# Minibinder mutations against a Microbulbifer HIT family protein

The starting design is an 82-residue helical minibinder that sits against a HIT family protein from Microbulbifer sp. A4B17.

Target: MASIFTQIINGDLPGNFIWRDEKVVAILTISPIKAGHCLVIPVDEINHWDDVPEELAAHLMWVAQKVAKGLKATYSPKRVGVMIAGIEVPHTHIHLIPVDELSDFDFSKQKSASSEQLAQEAEKIRQSLKELGFDEANCA

Starting design: SRKLSPELEKRLRRRFDELMEEYGGNYLIAFYHFFKDLEENGVVSEEELKELLKLFTELFNQGKYSPEEMFEEVIEKLKEQQ

Backbone model:
């Protein structure tokens, strides 16, 4: 069976999309550490992020930067944190987390959010991204 | 026709509890592994698996079910398929 992210990308499992282009998507995690915690994911199922082809790796980071601008506009955090872990899911994904302190990288603080709350947060972020000029946020 | 035996149902419920404990509050990952186990162990056909995924997604999107309630609906659907 394909990875959980491939199934979300293909529509076989639910997801709250905030960015979609030909090669990269961004979705909210259902268990955020902070409101706006999201994942930037290549459509290609590549296990280790250091095996991602150079052009795709550059595009992943470009998308992460643009999504981070949307998160800043939406939540006004002290920083937008960036982390690649990859332990639980063998499909490259970049965590973006609106952070105000270092403990906001502690995954033990994650909590499930309701489907309704996630949909509301995704709409806010998509609106911020559209206002910044990114049509890739037209992905609901 | 095949039927979901009481012994198999007990094993599936135990497996779901284990997955929920392992993955904590990210129950989407727990359900993903549960569905993967059903496919790999031959409990469901490809078409039956697609029906279970569709049901889970519908329940998730309605936003009014706990993970345990969604699991019970999935088990009931599985019993109907068998």
């Amino acid at each position: 069976m394909a990875s959980i992210f491939t199934q979300i990308i293909n529509g076989d499992l639910p997801g709250n999309f905030i960015w979609r282009d030909e090669k990269v998507v961004a979705i909210l995690t259902i268990s955020p550490i902070k409101a706006g915690h999201c994942l930037v994911i290549p459509v290609d199922e590549i296990n280790h992020w250091d095996d991602v082809p150079e052009e795709l790796a550059a595009h992943l980071m470009w998308v992460a930067q643009k999504v981070a601008k949307g998160l800043k506009a939406t939540y006004s955090p002290k920083r937008v944190g960036v982390m690649i872990a990859g332990i639980e899911v063998p499909h490259t994904h970049i965590h973006l987390i609106p952070v105000d302190e270092l403990s906001d990288f502690d995954f033990s603080k994650q909590k499930s959010a309701s489907s309704e709350q996630l949909a509301q947060e995704a709409e806010k972020i998509r609106q911020s991204l559209k206002e910044l000029g990114f049509d890739e946020a037209n992905c609901a | 026709s095949r039927k979901l035996s009481p012994e198999l149902e007990k094993r599936l419920r135990r497996r779901f509890d284990e997955l929920m404990e392992e993955y904590g509050g990210n129950y989407l990952i727990a359900f993903y592994h549960f569905f993967k186990d059903l496919e790999e162990n031959g409990v469901v056909s490809e078409e039956e698996l697609k029906e279970l995924l569709k049901l889970f997604t519908e329940l998730f999107n309605q936003g009014k079910y706990s993970p345990e309630e969604m699991f019970e609906e999935v088990i009931e659907k599985l019993k109907e398929q068998q």

Binder helices 2 and 3 cover the target's N-terminus, Leu13, Pro14 and Ile30, while the loop before helix 2 hydrogen-bonds to target Ser31 and Ser112. All structures and binding effects here are computed, not measured. Each mutant is built on and compared with the running best, initially the starting design.

## L28Y + L53Y + T57V + N61H

Binder Leu28 touches target Ile4, Pro14 and Ile30, and Leu53 touches target Leu13. Thr57 hydrogen-bonds to the target's Asp12 backbone, and Asn61 grazes its Pro14 and Ser115. Predicted affinity falls sharply. Tyr28 and His61 form backbone hydrogen bonds, but binder Ile29 leaves target Ile4 and binder Tyr32 loses its bond to target Ala2. The bulkier residues may displace helix 2.

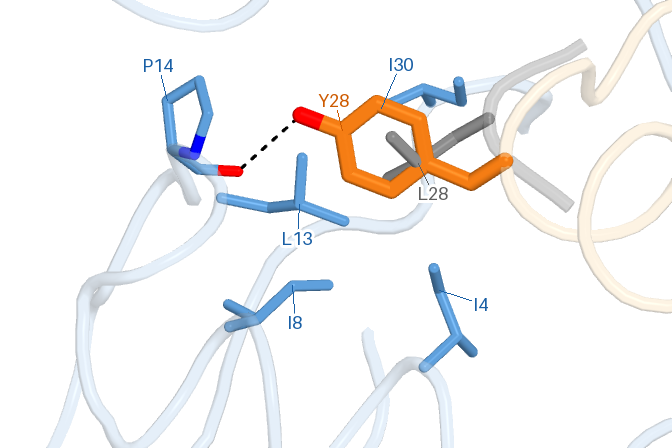
L28Y beside target Ile4, Pro14 and Ile30, with the old side chain gray, the new one orange and target residues blue. Dashes in these pictures mark polar contacts in a single prediction; the text goes by what most predictions agree on, which may be fewer bonds.

## I29P + L49F

Binder Ile29 rests on target Ile4, and Leu49 brushes target Met1. This mutant is far less likely to bind, by the model, which cannot place it reliably. Proline lacks a backbone NH and may distort helix 2.

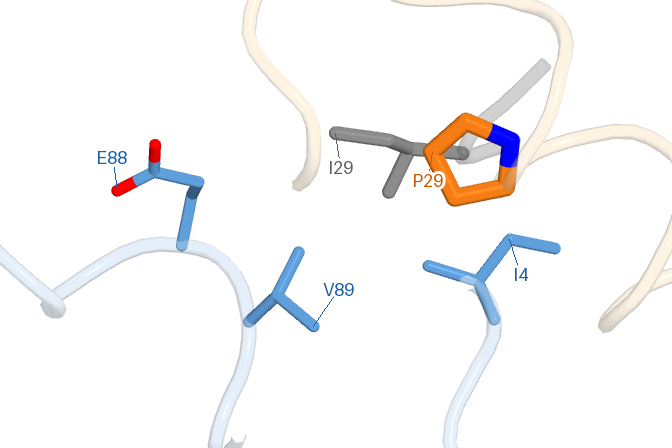
I29P with target Ile4, Glu88 and Val89.

## Y32F + N61Y

Binder Tyr32 nestles among the target's N-terminal residues and Leu13, hydrogen-bonding to the Ala2 backbone. Asn61 lies at the interface edge. The pair is predicted to diminish binding. Phe32 keeps most of the packing but loses the bond, while Tyr61 gains one to the target's Gly15 backbone. The missing hydroxyl at 32 is a plausible cause.

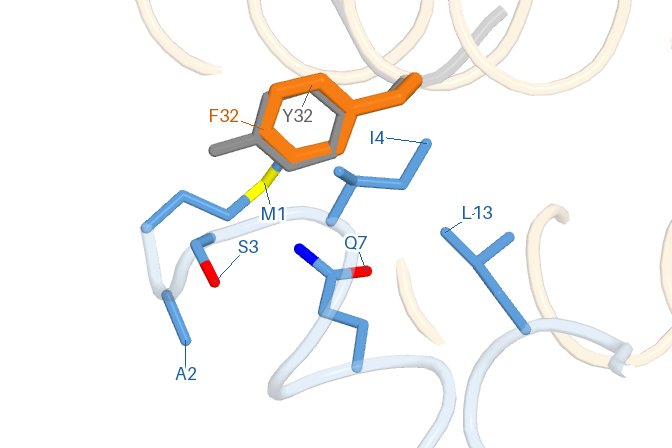
Y32F with target Met1, Ala2, Ile4 and Leu13.

## Y32V + E39F + F56I + T57L

Binder Tyr32 and Phe56 both cover target Leu13, Thr57 bonds to target Asp12, and Glu39 skims target Met1. The mutant underperforms badly in silico, with no dependable binding mode. Shrinking both aromatics probably hollows out the interface.

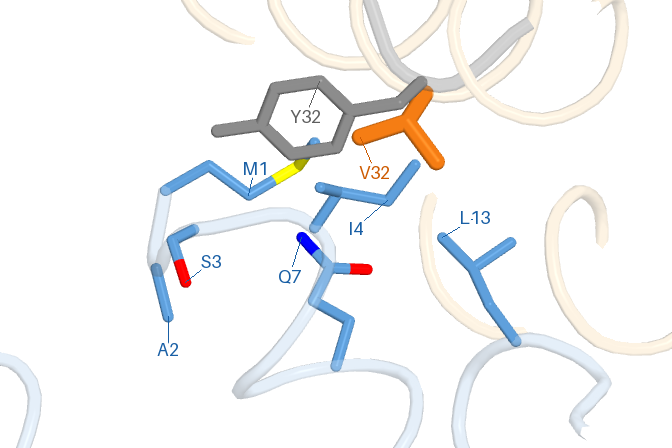
Y32V overlaid on the earlier pose, with target Met1, Ile4 and Leu13.

## I29L + T57V

Binder Ile29 meets target Ile4, while Thr57 touches target Pro14 and bonds to Asp12. Predicted affinity drops steeply, and the placement becomes uncertain. Valine cannot make threonine's hydrogen bond, which may matter in this background.

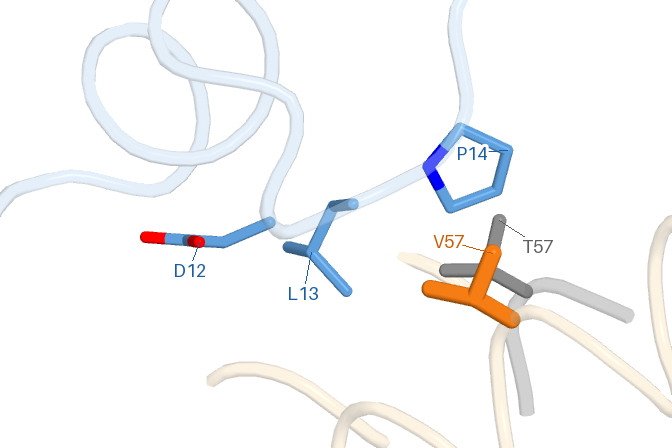
T57V with target Asp12, Leu13 and Pro14.

## L49F + F56W

Binder Leu49 is marginal to target Met1, whereas Phe56 lies against target Leu13 and Pro14. These mutations are predicted to diminish binding greatly, and no convincing complex emerges. The larger rings may crowd helix 3.

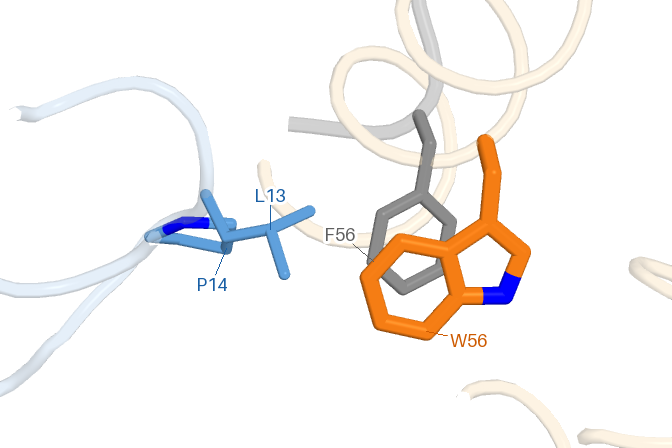
F56W with target Leu13 and Pro14.

## N26Y + Y27L + L49M + N61Y

Binder Asn26 and Tyr27 flank target Ile30, and the Asn26 backbone bonds to target Ser31. Leu49 and Asn61 make only glancing contact. By the model, binding becomes much less likely, with no settled pose. Reshaping the region around target Ile30 could be responsible.

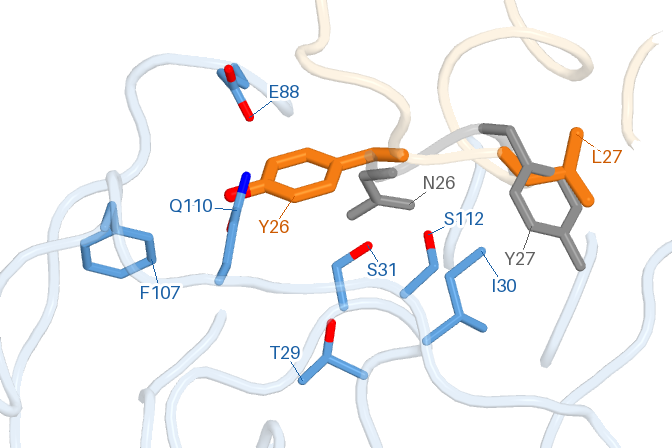
N26Y and Y27L overlaid on the earlier pose, with target Ile30 and Ser31.

## G25H + N26Q + I29H + K36V

Binder Gly25 and Asn26 bond through their backbones to target Ser31, Gly25 also to Ser112. Ile29 touches target Ile4, and Lys36 target Met1. Predicted affinity is essentially unchanged, so the running best stays. The backbone bonds survive, His25 and Gln26 reach target Gln110, and His29 and Val36 keep their predecessors' partners. These positions seem to tolerate some variety.

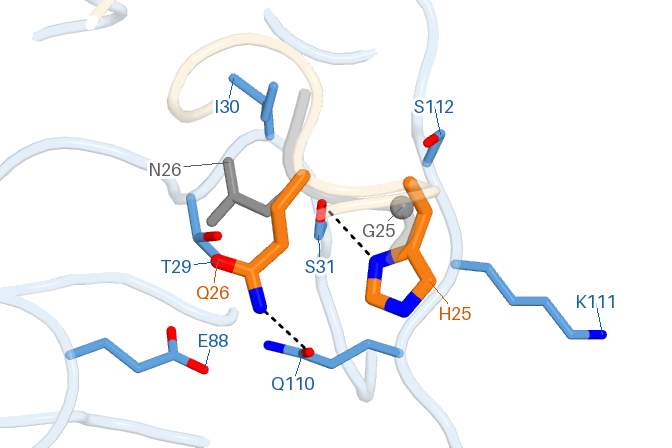
G25H and N26Q with target Ser31, Gln110 and Ser112.

## G25A + Y32L + K36M + E39I

Binder Gly25 holds target Ser31 and Ser112, while Tyr32, Lys36 and, faintly, Glu39 meet target Met1. In silico, the mutant underperforms by a wide margin and has no trustworthy placement. Losing the ring and hydroxyl of Tyr32 is a likely contributor.

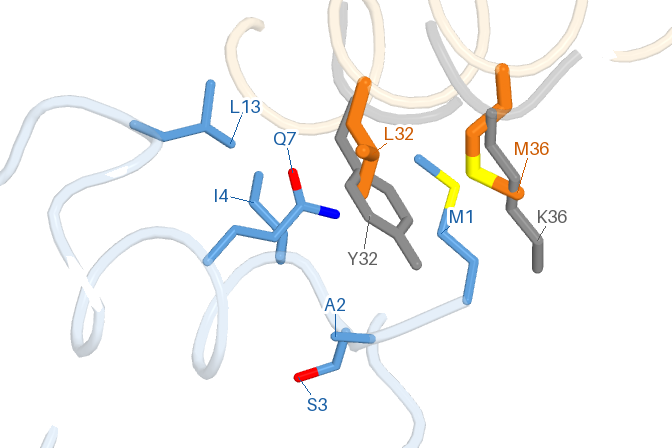
Y32L and K36M with target Met1, Ile4 and Leu13.

## G25N + N61S

Binder Gly25 bonds to target Ser31 and Ser112, and Asn61 grazes target Pro14. A large fall in predicted affinity follows. Asn25 keeps only the Ser31 bond, and helix 2 shifts from target Ile4 toward Glu88, Val89 and Pro90, breaking the bond from binder Tyr32 to target Ala2. Histidine was tolerated at 25, so size alone seems an unlikely explanation.

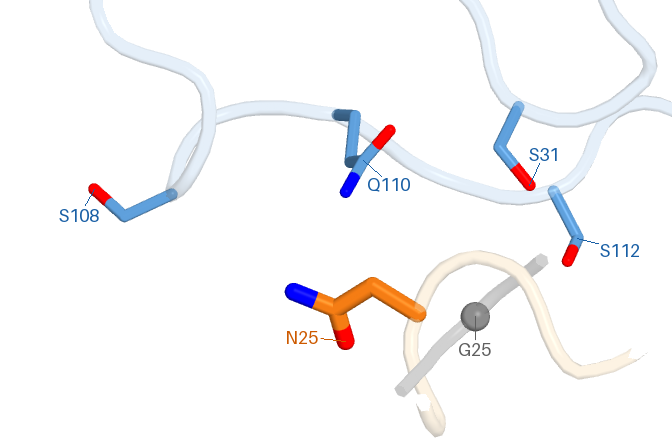
G25N with target Ser31, Gln110 and Ser112.

## N26Q + F35V + E39F + T57M

Binder Asn26 contacts target Ile30 and Ser31, Phe35 and Glu39 brush target Met1, and Thr57 bonds to target Asp12. The model finds this mutant far less likely to bind and cannot position it with confidence. Gln26 was tolerated earlier, so suspicion falls on the helix mutations.

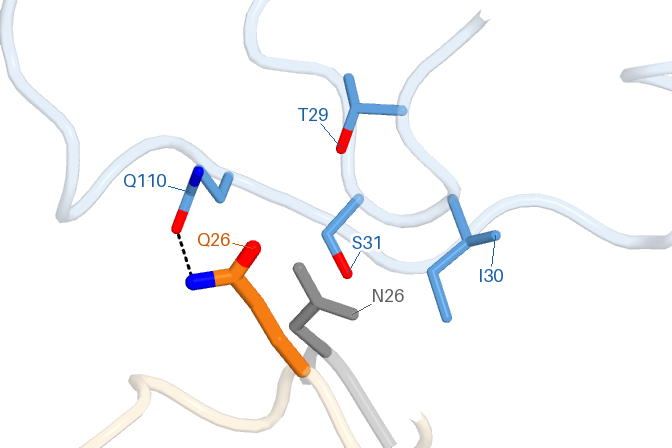
N26Q with target Ile30, Ser31 and Gln110.

## S5T + D17S + N26D + L53K

Binder Ser5 and Asp17 have no lasting target contact. Asn26 sits by target Ile30 and Ser31, and Leu53 on target Leu13. The set is predicted to boost binding greatly and becomes the running best. Asp26 hydrogen-bonds to target Ser31, Lys53 bonds to target Gln7, and binder Glu39 settles against target Met1. Better pairing with polar target residues may explain the gain, though no mutation is isolated.

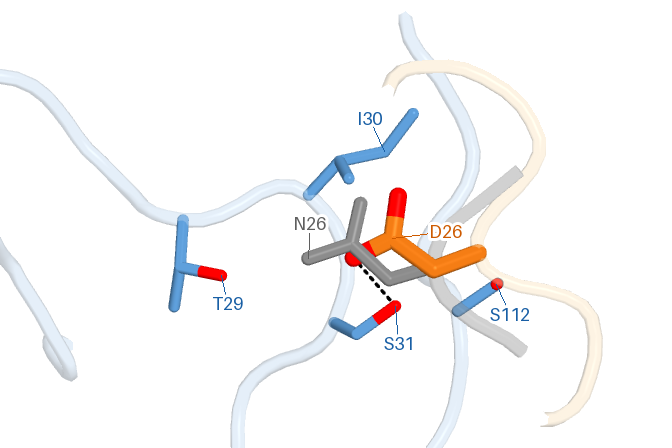
N26D with target Ile30, Ser31 and Ser112.

## F35P + F60V

Binder Phe35 now touches target Leu13. Phe60 spans target Pro14 and Ile30, its backbone bonding to Ser115. Predicted affinity plunges, leaving no reliable pose. Proline probably disrupts helix 2, and valine is likely too short to bridge Pro14 and Ile30.

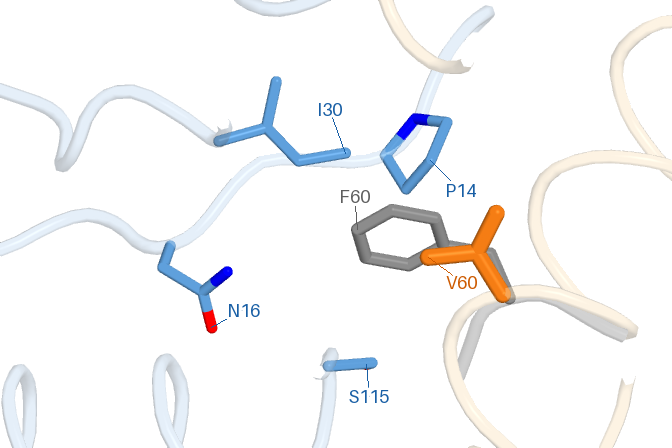
F60V overlaid on the earlier pose, with target Pro14, Ile30 and Ser115.

## L28V + I29L

Binder Leu28 lies among target Ile4, Pro14 and Ile30, with Ile29 also on Ile4. This mutant outperforms the running best in silico and replaces it. Val28 retains Ile30, Leu29 retains Ile4, and binder Asp26 loses a hydrogen bond to target Ser31. The contacts do not explain the gain, though a smaller residue at 28 might let the helix seat better.

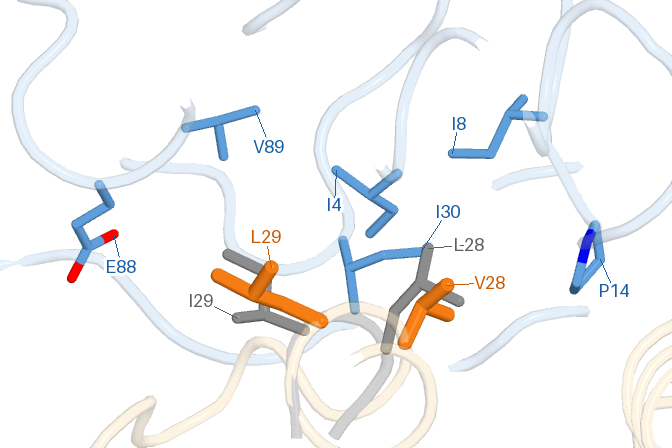
L28V and I29L with target Ile4, Pro14 and Ile30.

## Y23Q + L29I

Binder Tyr23 skims target Glu88, and Leu29 rests on target Ile4. Binding is less likely, by the model. Gln23 makes no steady contact, while Ile29 still meets Ile4. Either the lost ring or isoleucine's lower helix propensity could be responsible.

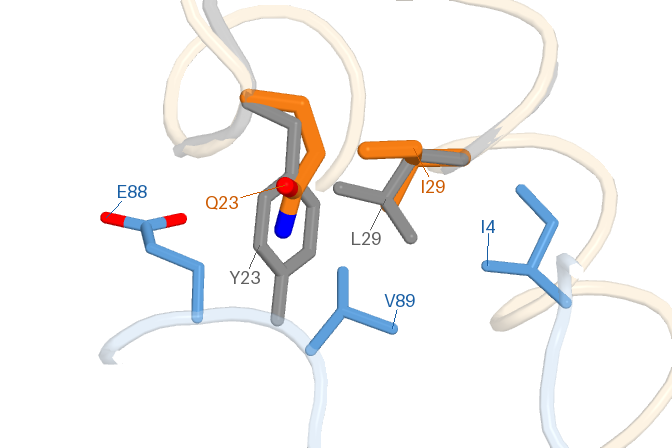
L29I and Y23Q with target Ile4, Glu88 and Val89.

## F34L + T57V

Binder Phe34 has no stable target contact, and Thr57 now touches target Pro14 without bonding to Asp12. Predicted affinity rises, and both mutations are kept. Val57 covers target Leu13 and Pro14. Binder Tyr23 meets target Glu88, and Gly24 and Tyr27 gain hydrogen bonds to target Ser31 and Ala113, respectively. Earlier Val57 mutants fared poorly, but here there may be no threonine bond left to lose. Leu34 could also help indirectly.

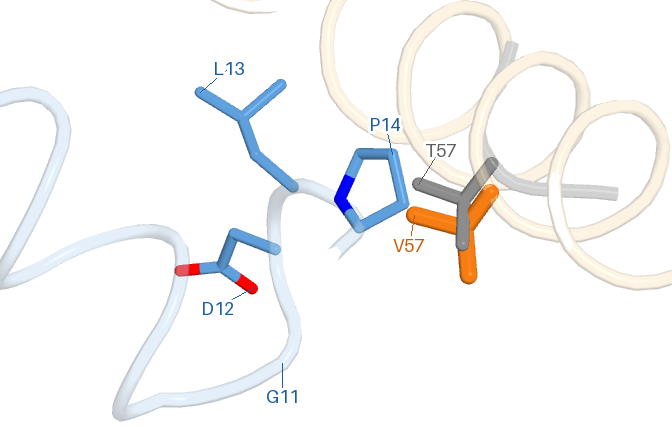
T57V with target Asp12, Leu13 and Pro14.

## The resulting design

The best design overall carries S5T + D17S + N26D + L28V + I29L + F34L + L53K + T57V. Its modelled interface is confident, and its predicted affinity is far above that of the starting design.

Final design: SRKLTPELEKRLRRRFSELMEEYGGDYVLAFYHLFKDLEENGVVSEEELKELKKLFVELFNQGKYSPEEMFEEVIEKLKEQQ

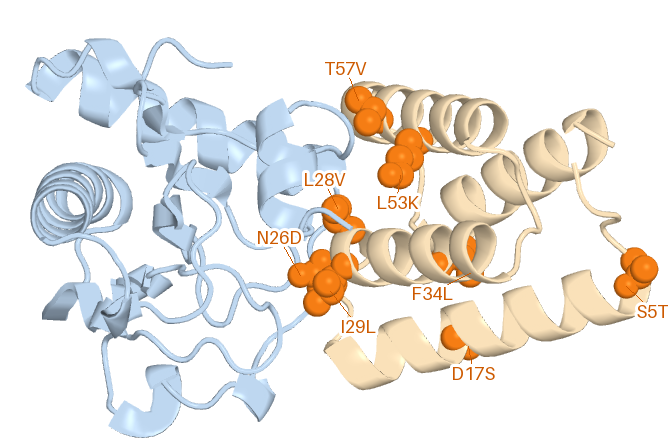
The final complex, with the target pale blue, the binder pale orange and side chains that differ from the start as orange spheres.

## What this target wants

The predictions favor nonpolar cover for target Ile4, Leu13, Pro14 and Ile30: aliphatic residues at binder positions 28, 29 and 57, and phenylalanines at 35, 56 and 60. They favor tyrosine at 32, whose ring lies along the target's N-terminus while its hydroxyl reaches the Ala2 backbone.

Around that patch, the favored design is polar. Its Gly24–Asp26 backbone engages target Ser31 and Ser112, Tyr27 bonds to the target backbone at Ala113 and Ser115, and Lys53 pairs with target Gln7.

The predictions discourage prolines in helix 2, replacing Tyr32, resizing Phe56 or Phe60, and a bulky ring at 28. Mutants altering Asn61 also consistently underperform in silico. Because every mutant combines mutations, these preferences are inferences, and position 57 suggests they can depend on the surrounding design.